# Tuning a minibinder against a putative pre-16S rRNA nuclease

The target is a putative pre-16S rRNA nuclease from Actinomycetota.

Target sequence: MRALCLDLGRRRIGVAVSDRSGTVASARTVLERSGSRERDYRRIAALVREEEAEIVVVGLPLSMNGGHGAAAKGALSEAQAIGSVVGVPVVTHDERLSTVTAERTLREAGLDGRKRRAVVDKVAAAVILQSWLDTRRSGARRSDSGASDAEAPRP

Starting binder sequence: MSPAEREARLRDLQRRADDKFDEHMRLFKEVERAEREGSPEAERLRREKKRAFDEQFALYGEYLSV

In silico complex, binder last:
């Protein structure tokens, strides 16, 4: 199951995609916001078709203390609007640690500020997507492996 | 609400939202098949798919309000 992840920034949208089995996330591109949500969502829908994505994951920017919901509420509203247009299921995922990790990695690589921001955005999308894939895989293993694990639980 | 009670509420809402997302994914595939085959069930399945999507996002909204 190929997934596509969106990191919804103010000026830019980071894009990552998984492999076909839904195991490994990779950074794909960055979309500059055009000023028109309708145009931007058509571009996202086109990417979803091009990548043959079956699911869209949208990162939610939750605060560390849970008290700053405005950005998260805005991202949620946008995720719902995207889900009405892209023709595949949409889910949200917590992105609280992704940007810090990506920025540390890129700072150590020595990229300049403008190029670093573009790379950070798509790497953050990949980190969010990888986190979501790992969580889904753990849940799917419970239901998928049930036949071979019918024996009694062990201490 | 205590921190432990808040955390339990958030886990419950997330689980319910994940269940609705899984339901939406199943219905998405069922609608696609029904449309391809010209099934008379297609309209009913489209309504169920929209309901699952709306309920999924309502649960996300509840999550952000806790």
């Amino acid at each position: 199951m190929r997934a596509l992840c969106l990191d919804l920034g103010r000026r830019r949208i980071g894009v990552a995609v998984s492999d076909r089995s839904g195991t490994v996330a990779s950074a794909r591109t960055v979309l500059e916001r055009s000023g028109s949500r309708e145009r931007d969502y058509r571009r996202i829908a086109a990417l979803v078709r091009e990548e043959e994505a079956e699911i869209v994951v949208v990162g939610l920017p939750l605060s560390m203390n849970g008290g700053h919901g405005a950005a998260a509420k805005g991202a949620l509203s946008e995720a719902q609007a995207i889900g009405s247009v892209v023709g595949v299921p949409v889910v949200t995922h917590d992105e609280r640690l992704s940007t810090v990790t990506a920025e540390r990695t890129l700072r150590e690589a020595g990229l300049d500020g403008r190029k670093r921001r573009a790379v950070v955005d798509k790497v953050a999308a990949a980190v969010i997507l990888q986190s979501w894939l790992d969580t889904r895989r753990s849940g799917a293993r419970r239901s998928d492996s049930g036949a071979s694990d019918a024996e009694a639980p062990r201490p | 609400m205590s921190p432990a009670e808040r955390e339990a509420r958030l886990r419950d809402l997330q689980r319910r939202a994940d269940d609705k997302f899984d339901e939406h994914m199943r219905l998405f595939k069922e609608v696609e098949r029904a449309e391809r085959e010209g099934s008379p069930e297609a309209e009913r399945l489209r309504r169920e798919k929209k309901r699952a999507f709306d309920e999924q996002f309502a649960l996300y909204g509840e999550y952000l309000s806790v």

Every structure and outcome here comes from computer prediction, and none has been measured in the laboratory.

## 1. F57M

Problem: With the starting design as the reference, what does F57M do in the binder's second helix?

Solution: Predicted binding is much weaker. In the reference, F57 lies against the target's L76, A79 and Q80, whereas the mutant cannot be placed reliably. Methionine is also hydrophobic, so this patch of target helix probably needs the broad, rigid ring as well.

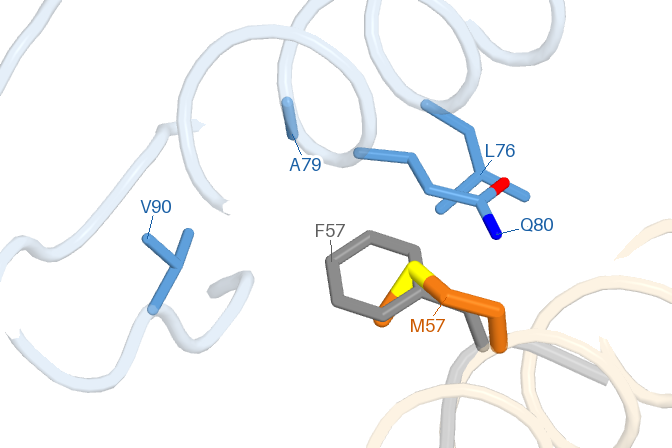
F57M, laid onto the reference pose near target L76, A79, Q80 and V90, with the old side chain gray, the new one orange and target residues blue. These views use one predicted model apiece and draw its polar contacts as dashes; some don't hold up in repeat predictions, and the text doesn't count them.

## 2. M25Q and F28R

Problem: How does the binder fare with M25Q and F28R in its first helix?

Solution: The pair is computed to be unfavorable. M25 normally touches the target's M1, I55 and P89, and F28 covers G87, V88 and P89. The mutant has no dependable pose. Polar side chains may suit this largely nonpolar surface poorly, though the two effects cannot be separated.

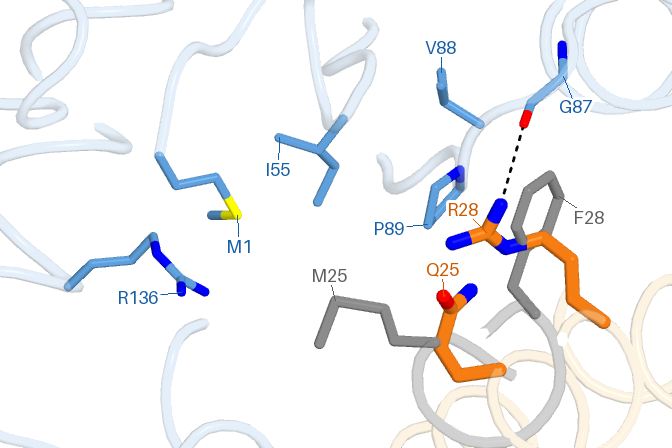
M25Q and F28R with target M1, I55, G87, V88 and P89.

## 3. H24F and F28I

Problem: What happens when H24F and F28I change the binder's first helix together?

Solution: Predicted binding is far weaker. Both original rings rest on the target's P89, and without them the binder's position becomes uncertain. The new side chains are both hydrophobic, which suggests that nonpolar character alone is not enough beside this loop.

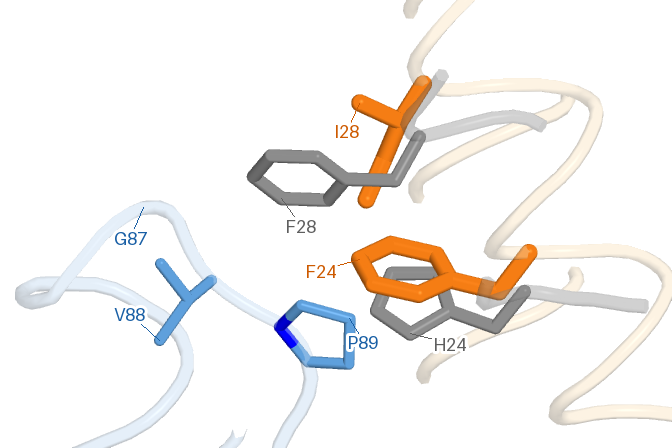
H24F and F28I beside target G87, V88 and P89.

## 4. H24L and L64W

Problem: What follows from one substitution in each binder helix, H24L and L64W?

Solution: The combination is computed to be strongly unfavorable. In the reference, H24 meets the target's P89, while L64 sits among L62, A72, K73 and L76. No trustworthy arrangement emerges for the mutant. Tryptophan may be too large for the leucine's place, but H24L could also contribute.

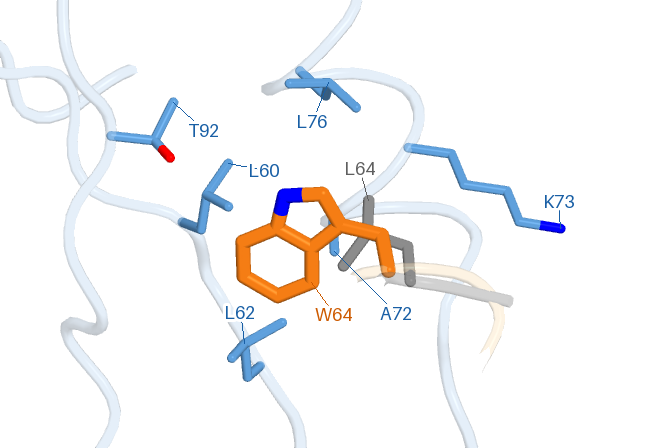
L64W, laid onto the reference pose near target L62, A72, K73 and L76.

## 5. L64D

Problem: How does L64D, near the end of the binder's second helix, affect the complex?

Solution: Predicted binding is weaker. The binder takes a different pose, in which D64 forms a salt bridge with the target's R10 and the leucine's contacts with L62, A72, K73 and L76 are gone. A charged carboxylate is probably a poor match for that mostly nonpolar site, and the new ion pair does not compensate.

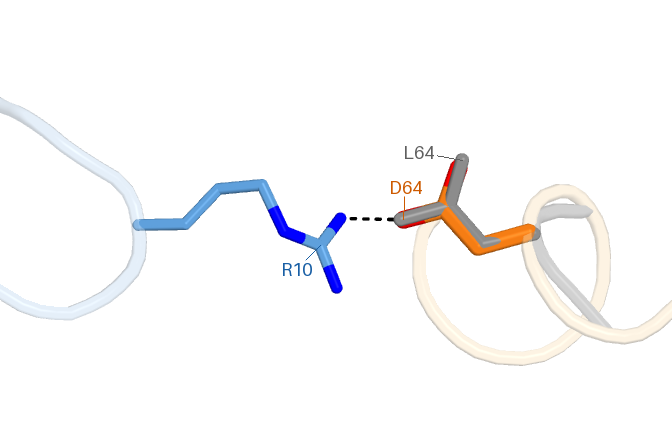
L64D with target R10, the old binder laid onto the new pose.

## 6. D22E and F28W

Problem: What comes of making D22E and F28W in the binder's first helix?

Solution: Predicted binding is stronger, and this mutant becomes the reference. E22 keeps the salt bridge to the target's R136. W28 still lies against V88 and P89, but also reaches E54 and hydrogen-bonds to the G87 backbone, using an indole NH that phenylalanine lacks. Elsewhere, binder K49 gains a hydrogen bond to the same backbone, and binder F57 meets target V90. These additions plausibly help, although neither substitution is tested alone.

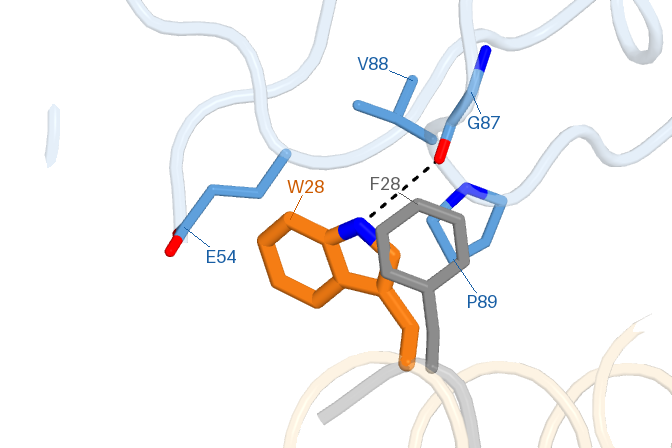
F28W with target E54, G87, V88 and P89.

## 7. L64Y

Problem: How does the new reference respond to L64Y in the binder?

Solution: This substitution is computed to be highly unfavorable. L64 now nestles against the target's H68, A72, K73 and L76, and with tyrosine the prediction settles on no reliable pose. A long, flat ring with a polar tip probably fits badly where a compact, branched side chain sits.

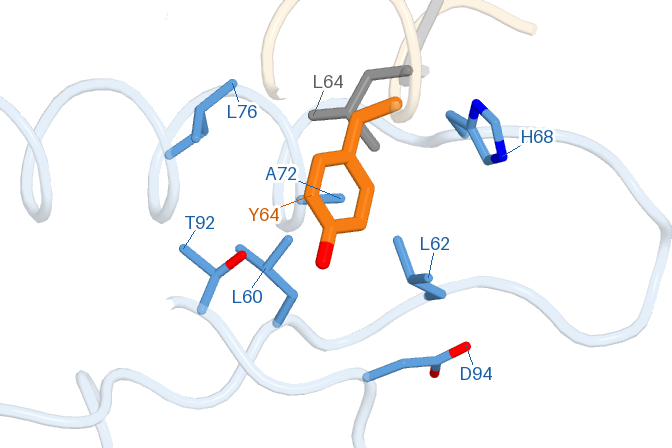
L64Y, laid onto the reference pose near target L62, H68, A72 and L76.

## 8. M25V

Problem: What is the effect of M25V, which shortens a side chain in the binder's first helix?

Solution: Predicted binding is much stronger, so V25 is carried forward. Methionine touches the target's M1, I55, P89 and R136. Valine keeps only M1 and P89, while binder K29 comes to rest against M1. The contacts do not readily explain so large a gain. Perhaps a small, less flexible hydrophobic group lets the helix seat more comfortably.

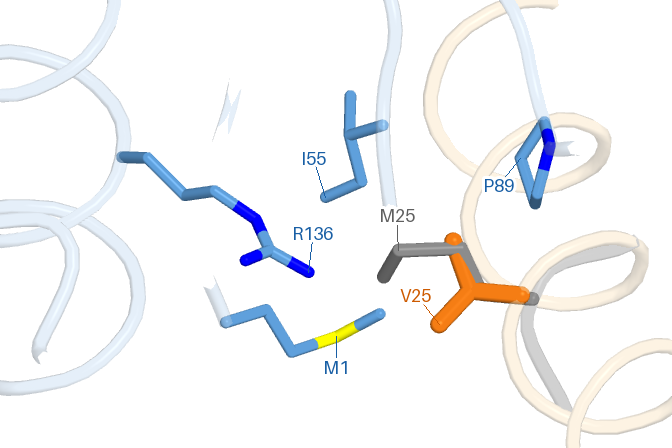
M25V with target M1, I55, P89 and R136.

## 9. W28H, Y60M and S65D

Problem: How do the binder substitutions W28H, Y60M and S65D perform together?

Solution: The set is computed to be favorable, and all three enter the reference. H28 retains only the target's P89 from tryptophan's wider footprint. M60 stays on L76 but gives up tyrosine's contact and backbone hydrogen bond with T92. Binder V25 and K29 also leave target M1, and binder F57 leaves target V90.

Against these losses, D65 forms a salt bridge with the target's K73, where serine only grazed H68. That ion pair is a plausible source of the gain, but no mutant isolates it.

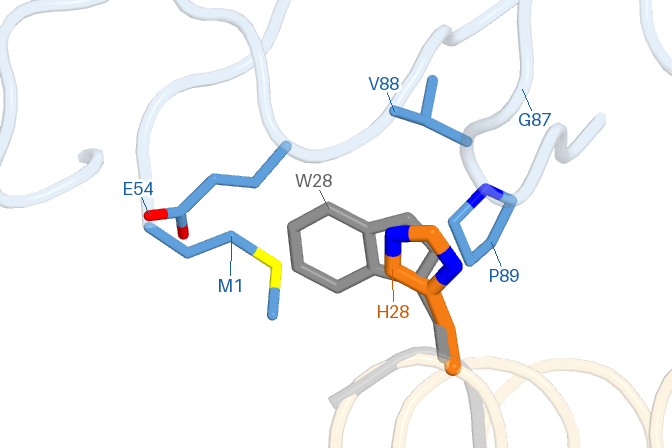
W28H with target M1, E54, G87, V88 and P89.

## 10. M60F and L64Y

Problem: What results from M60F and L64Y, a turn apart on the binder's second helix?

Solution: Predicted binding is far weaker. F60 keeps the target's L76 and adds T92. Y64 touches L62 and A72 but loses the leucine's hold on H68, K73 and L76. Since L64Y alone is very unfavorable in trial 7, it is the likelier cause, and the effect of F60 remains unclear.

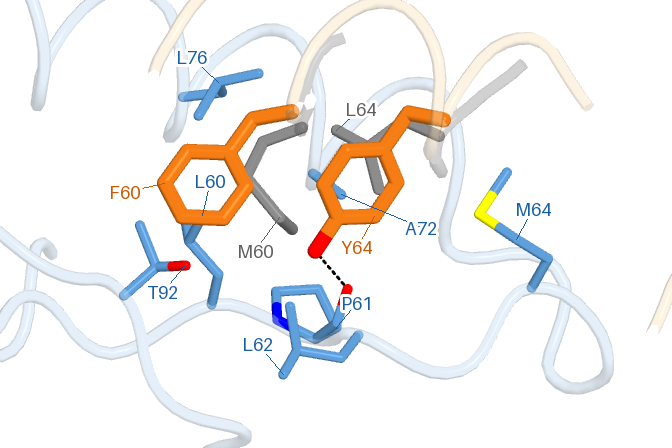
M60F and L64Y with target L62, A72, L76 and T92.

## 11. L64W

Problem: What does L64W do as the binder's only substitution?

Solution: It is computed to be very unfavorable. W64 keeps the target's A72 and K73 and reaches L62, but no longer touches H68 or L76. Together with the tyrosine and aspartate mutants, this suggests a site that selects for both leucine's shape and its nonpolar character.

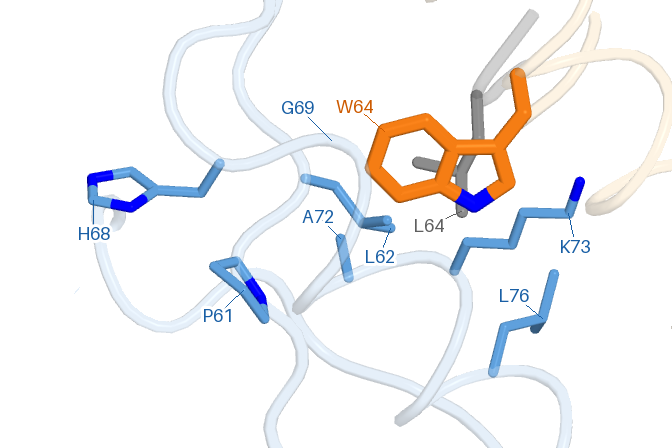
L64W with target L62, H68, A72, K73 and L76.

## 12. F57H and M60Q

Problem: Where do the binder substitutions F57H and M60Q lead?

Solution: Predicted binding becomes much weaker. H57 still meets the target's L76 and Q80 but loses A79, and Q60 remains beside L76 as methionine does. Although the contacts change little, both new side chains are more polar and probably make poorer partners for that leucine. Either substitution could account for the loss.

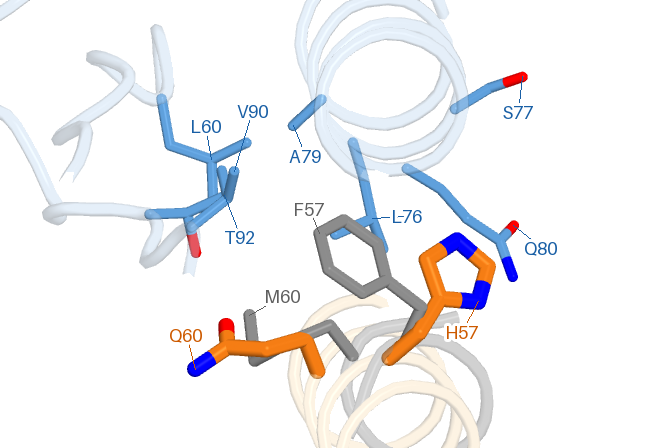
F57H and M60Q with target L76, A79 and Q80.

## 13. F21L

Problem: What difference does F21L make in the binder's first helix?

Solution: Predicted binding is about the same, and the reference keeps F21. The ring spans the target's I55, P89, V90, V91 and W132, whereas leucine reaches only I55 and V91. Meanwhile, binder H28 and K49 gain hydrogen bonds to the target's G87 backbone, and binder F57 regains target V90. These may offset the smaller hydrophobic footprint.

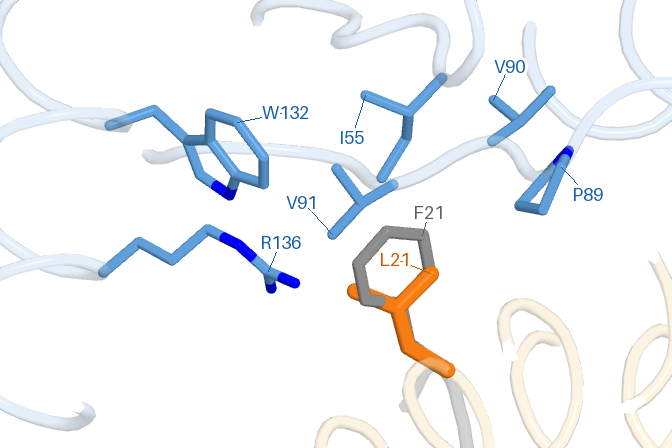
F21L with target I55, P89, V90, V91 and W132.

## 14. F21M, H28T and D54N

Problem: How does a binder carrying F21M, H28T and D54N compare with the reference?

Solution: The trio is computed to be strongly unfavorable. Of the target residues under F21, methionine retains only I55. T28 merely brushes G87 and P89, where histidine rests against the proline. Binder position 54 hardly reaches the target's Q80 as either aspartate or asparagine. Thinner coverage around P89 is a reasonable explanation, though it cannot be assigned to one substitution.

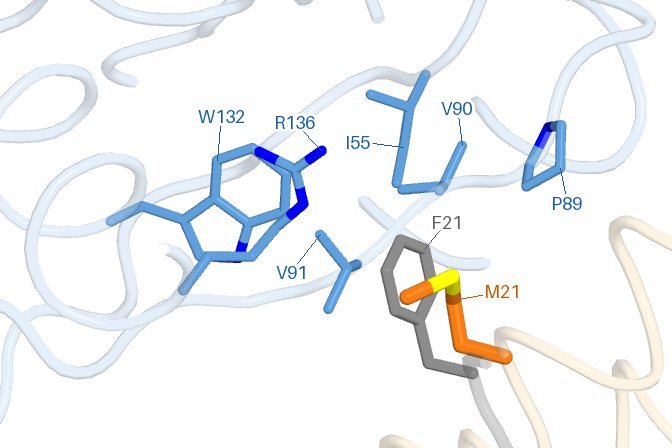
F21M with target I55, P89, V90, V91 and W132.

## 15. F57Y, M60V and G61L

Problem: What happens with F57Y, M60V and G61L, clustered on the binder's second helix?

Solution: Predicted binding is much weaker. All three original residues face the target's L76, with G61 only just reaching it and F57 also covering A79 and Q80. The mutant's placement is unresolved, so any explanation is tentative. The added hydroxyl or the bulk replacing glycine could crowd the target helix, while valine may fall short of it.

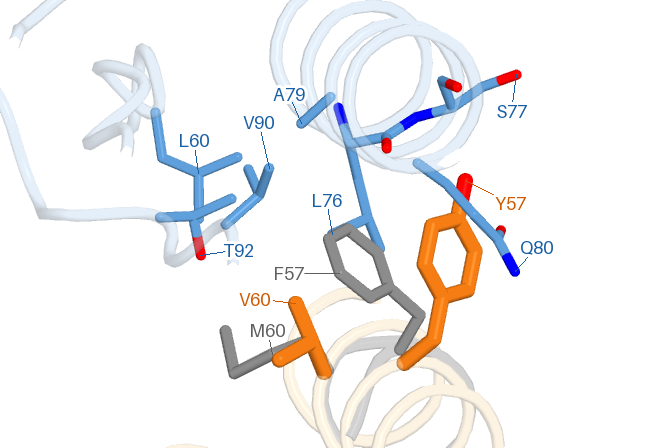
F57Y and M60V, laid onto the reference pose near target L76, A79, Q80 and T92.

## 16. E22H and F53H

Problem: What is the result of introducing histidines into the binder through E22H and F53H?

Solution: The pair is computed to be roughly neutral, so the reference stands. H22 loses the salt bridge to the target's R136 and finds no lasting partner. H53 keeps phenylalanine's contacts with Q80 and G83 and adds a hydrogen bond to the Q80 backbone. Binder D54 also hydrogen-bonds to Q80, as binder H28 and K49 do to the target's G87 backbone. Gains and losses may cancel.

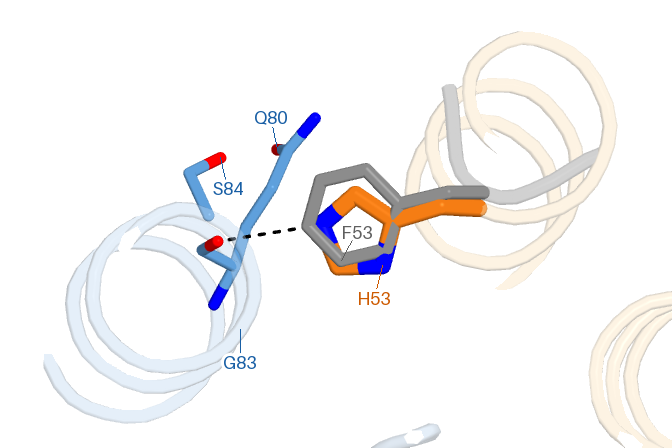
F53H with target Q80, G83 and S84.

## What this target wants from a binder

The best design overall is the mutant from trial 9, which differs from the start by D22E, M25V, F28H, Y60M and S65D. Its modelled interface is confident, and its predicted binding is much stronger than the starting design's.

Final binder sequence: MSPAEREARLRDLQRRADDKFEEHVRLHKEVERAEREGSPEAERLRREKKRAFDEQFALMGEYLDV

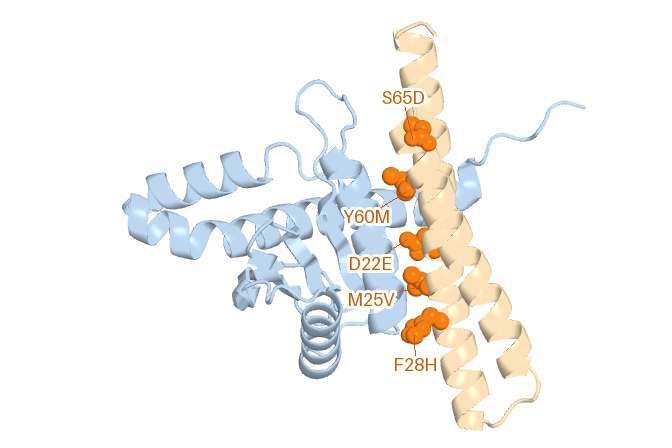
The whole final complex, with the target pale blue, the binder pale orange and the side chains that differ from the start as orange spheres.

On the binder's first helix, the predictions favor a sizeable hydrophobic residue at 21, phenylalanine or leucine, against the target's I55 and V91. Around target P89 they favor a small valine at binder position 25, with rings at 24 and 28, although those rings are only changed alongside other substitutions.

On the second helix, they favor phenylalanine at 57 and leucine at 64, with a hydrophobic residue such as methionine at 60, all gathered on the target's L76. Binder position 53 appears to accept phenylalanine or histidine against target Q80 and G83. Binder Q56 and Y63, never varied, form hydrogen bonds with the target's V90 backbone and H68, respectively. At the edges, binder E22 and D65 pair with target R136 and K73, though their individual worth is unresolved.

The clearest things to avoid, according to the predictions, are methionine at binder position 57 and large aromatic rings or aspartate at 64. Making 57 and 60, or 25 and 28, more polar together is also computed to be unfavorable. Across these mutants, the fit of each side chain appears to matter more than how much of the target it touches.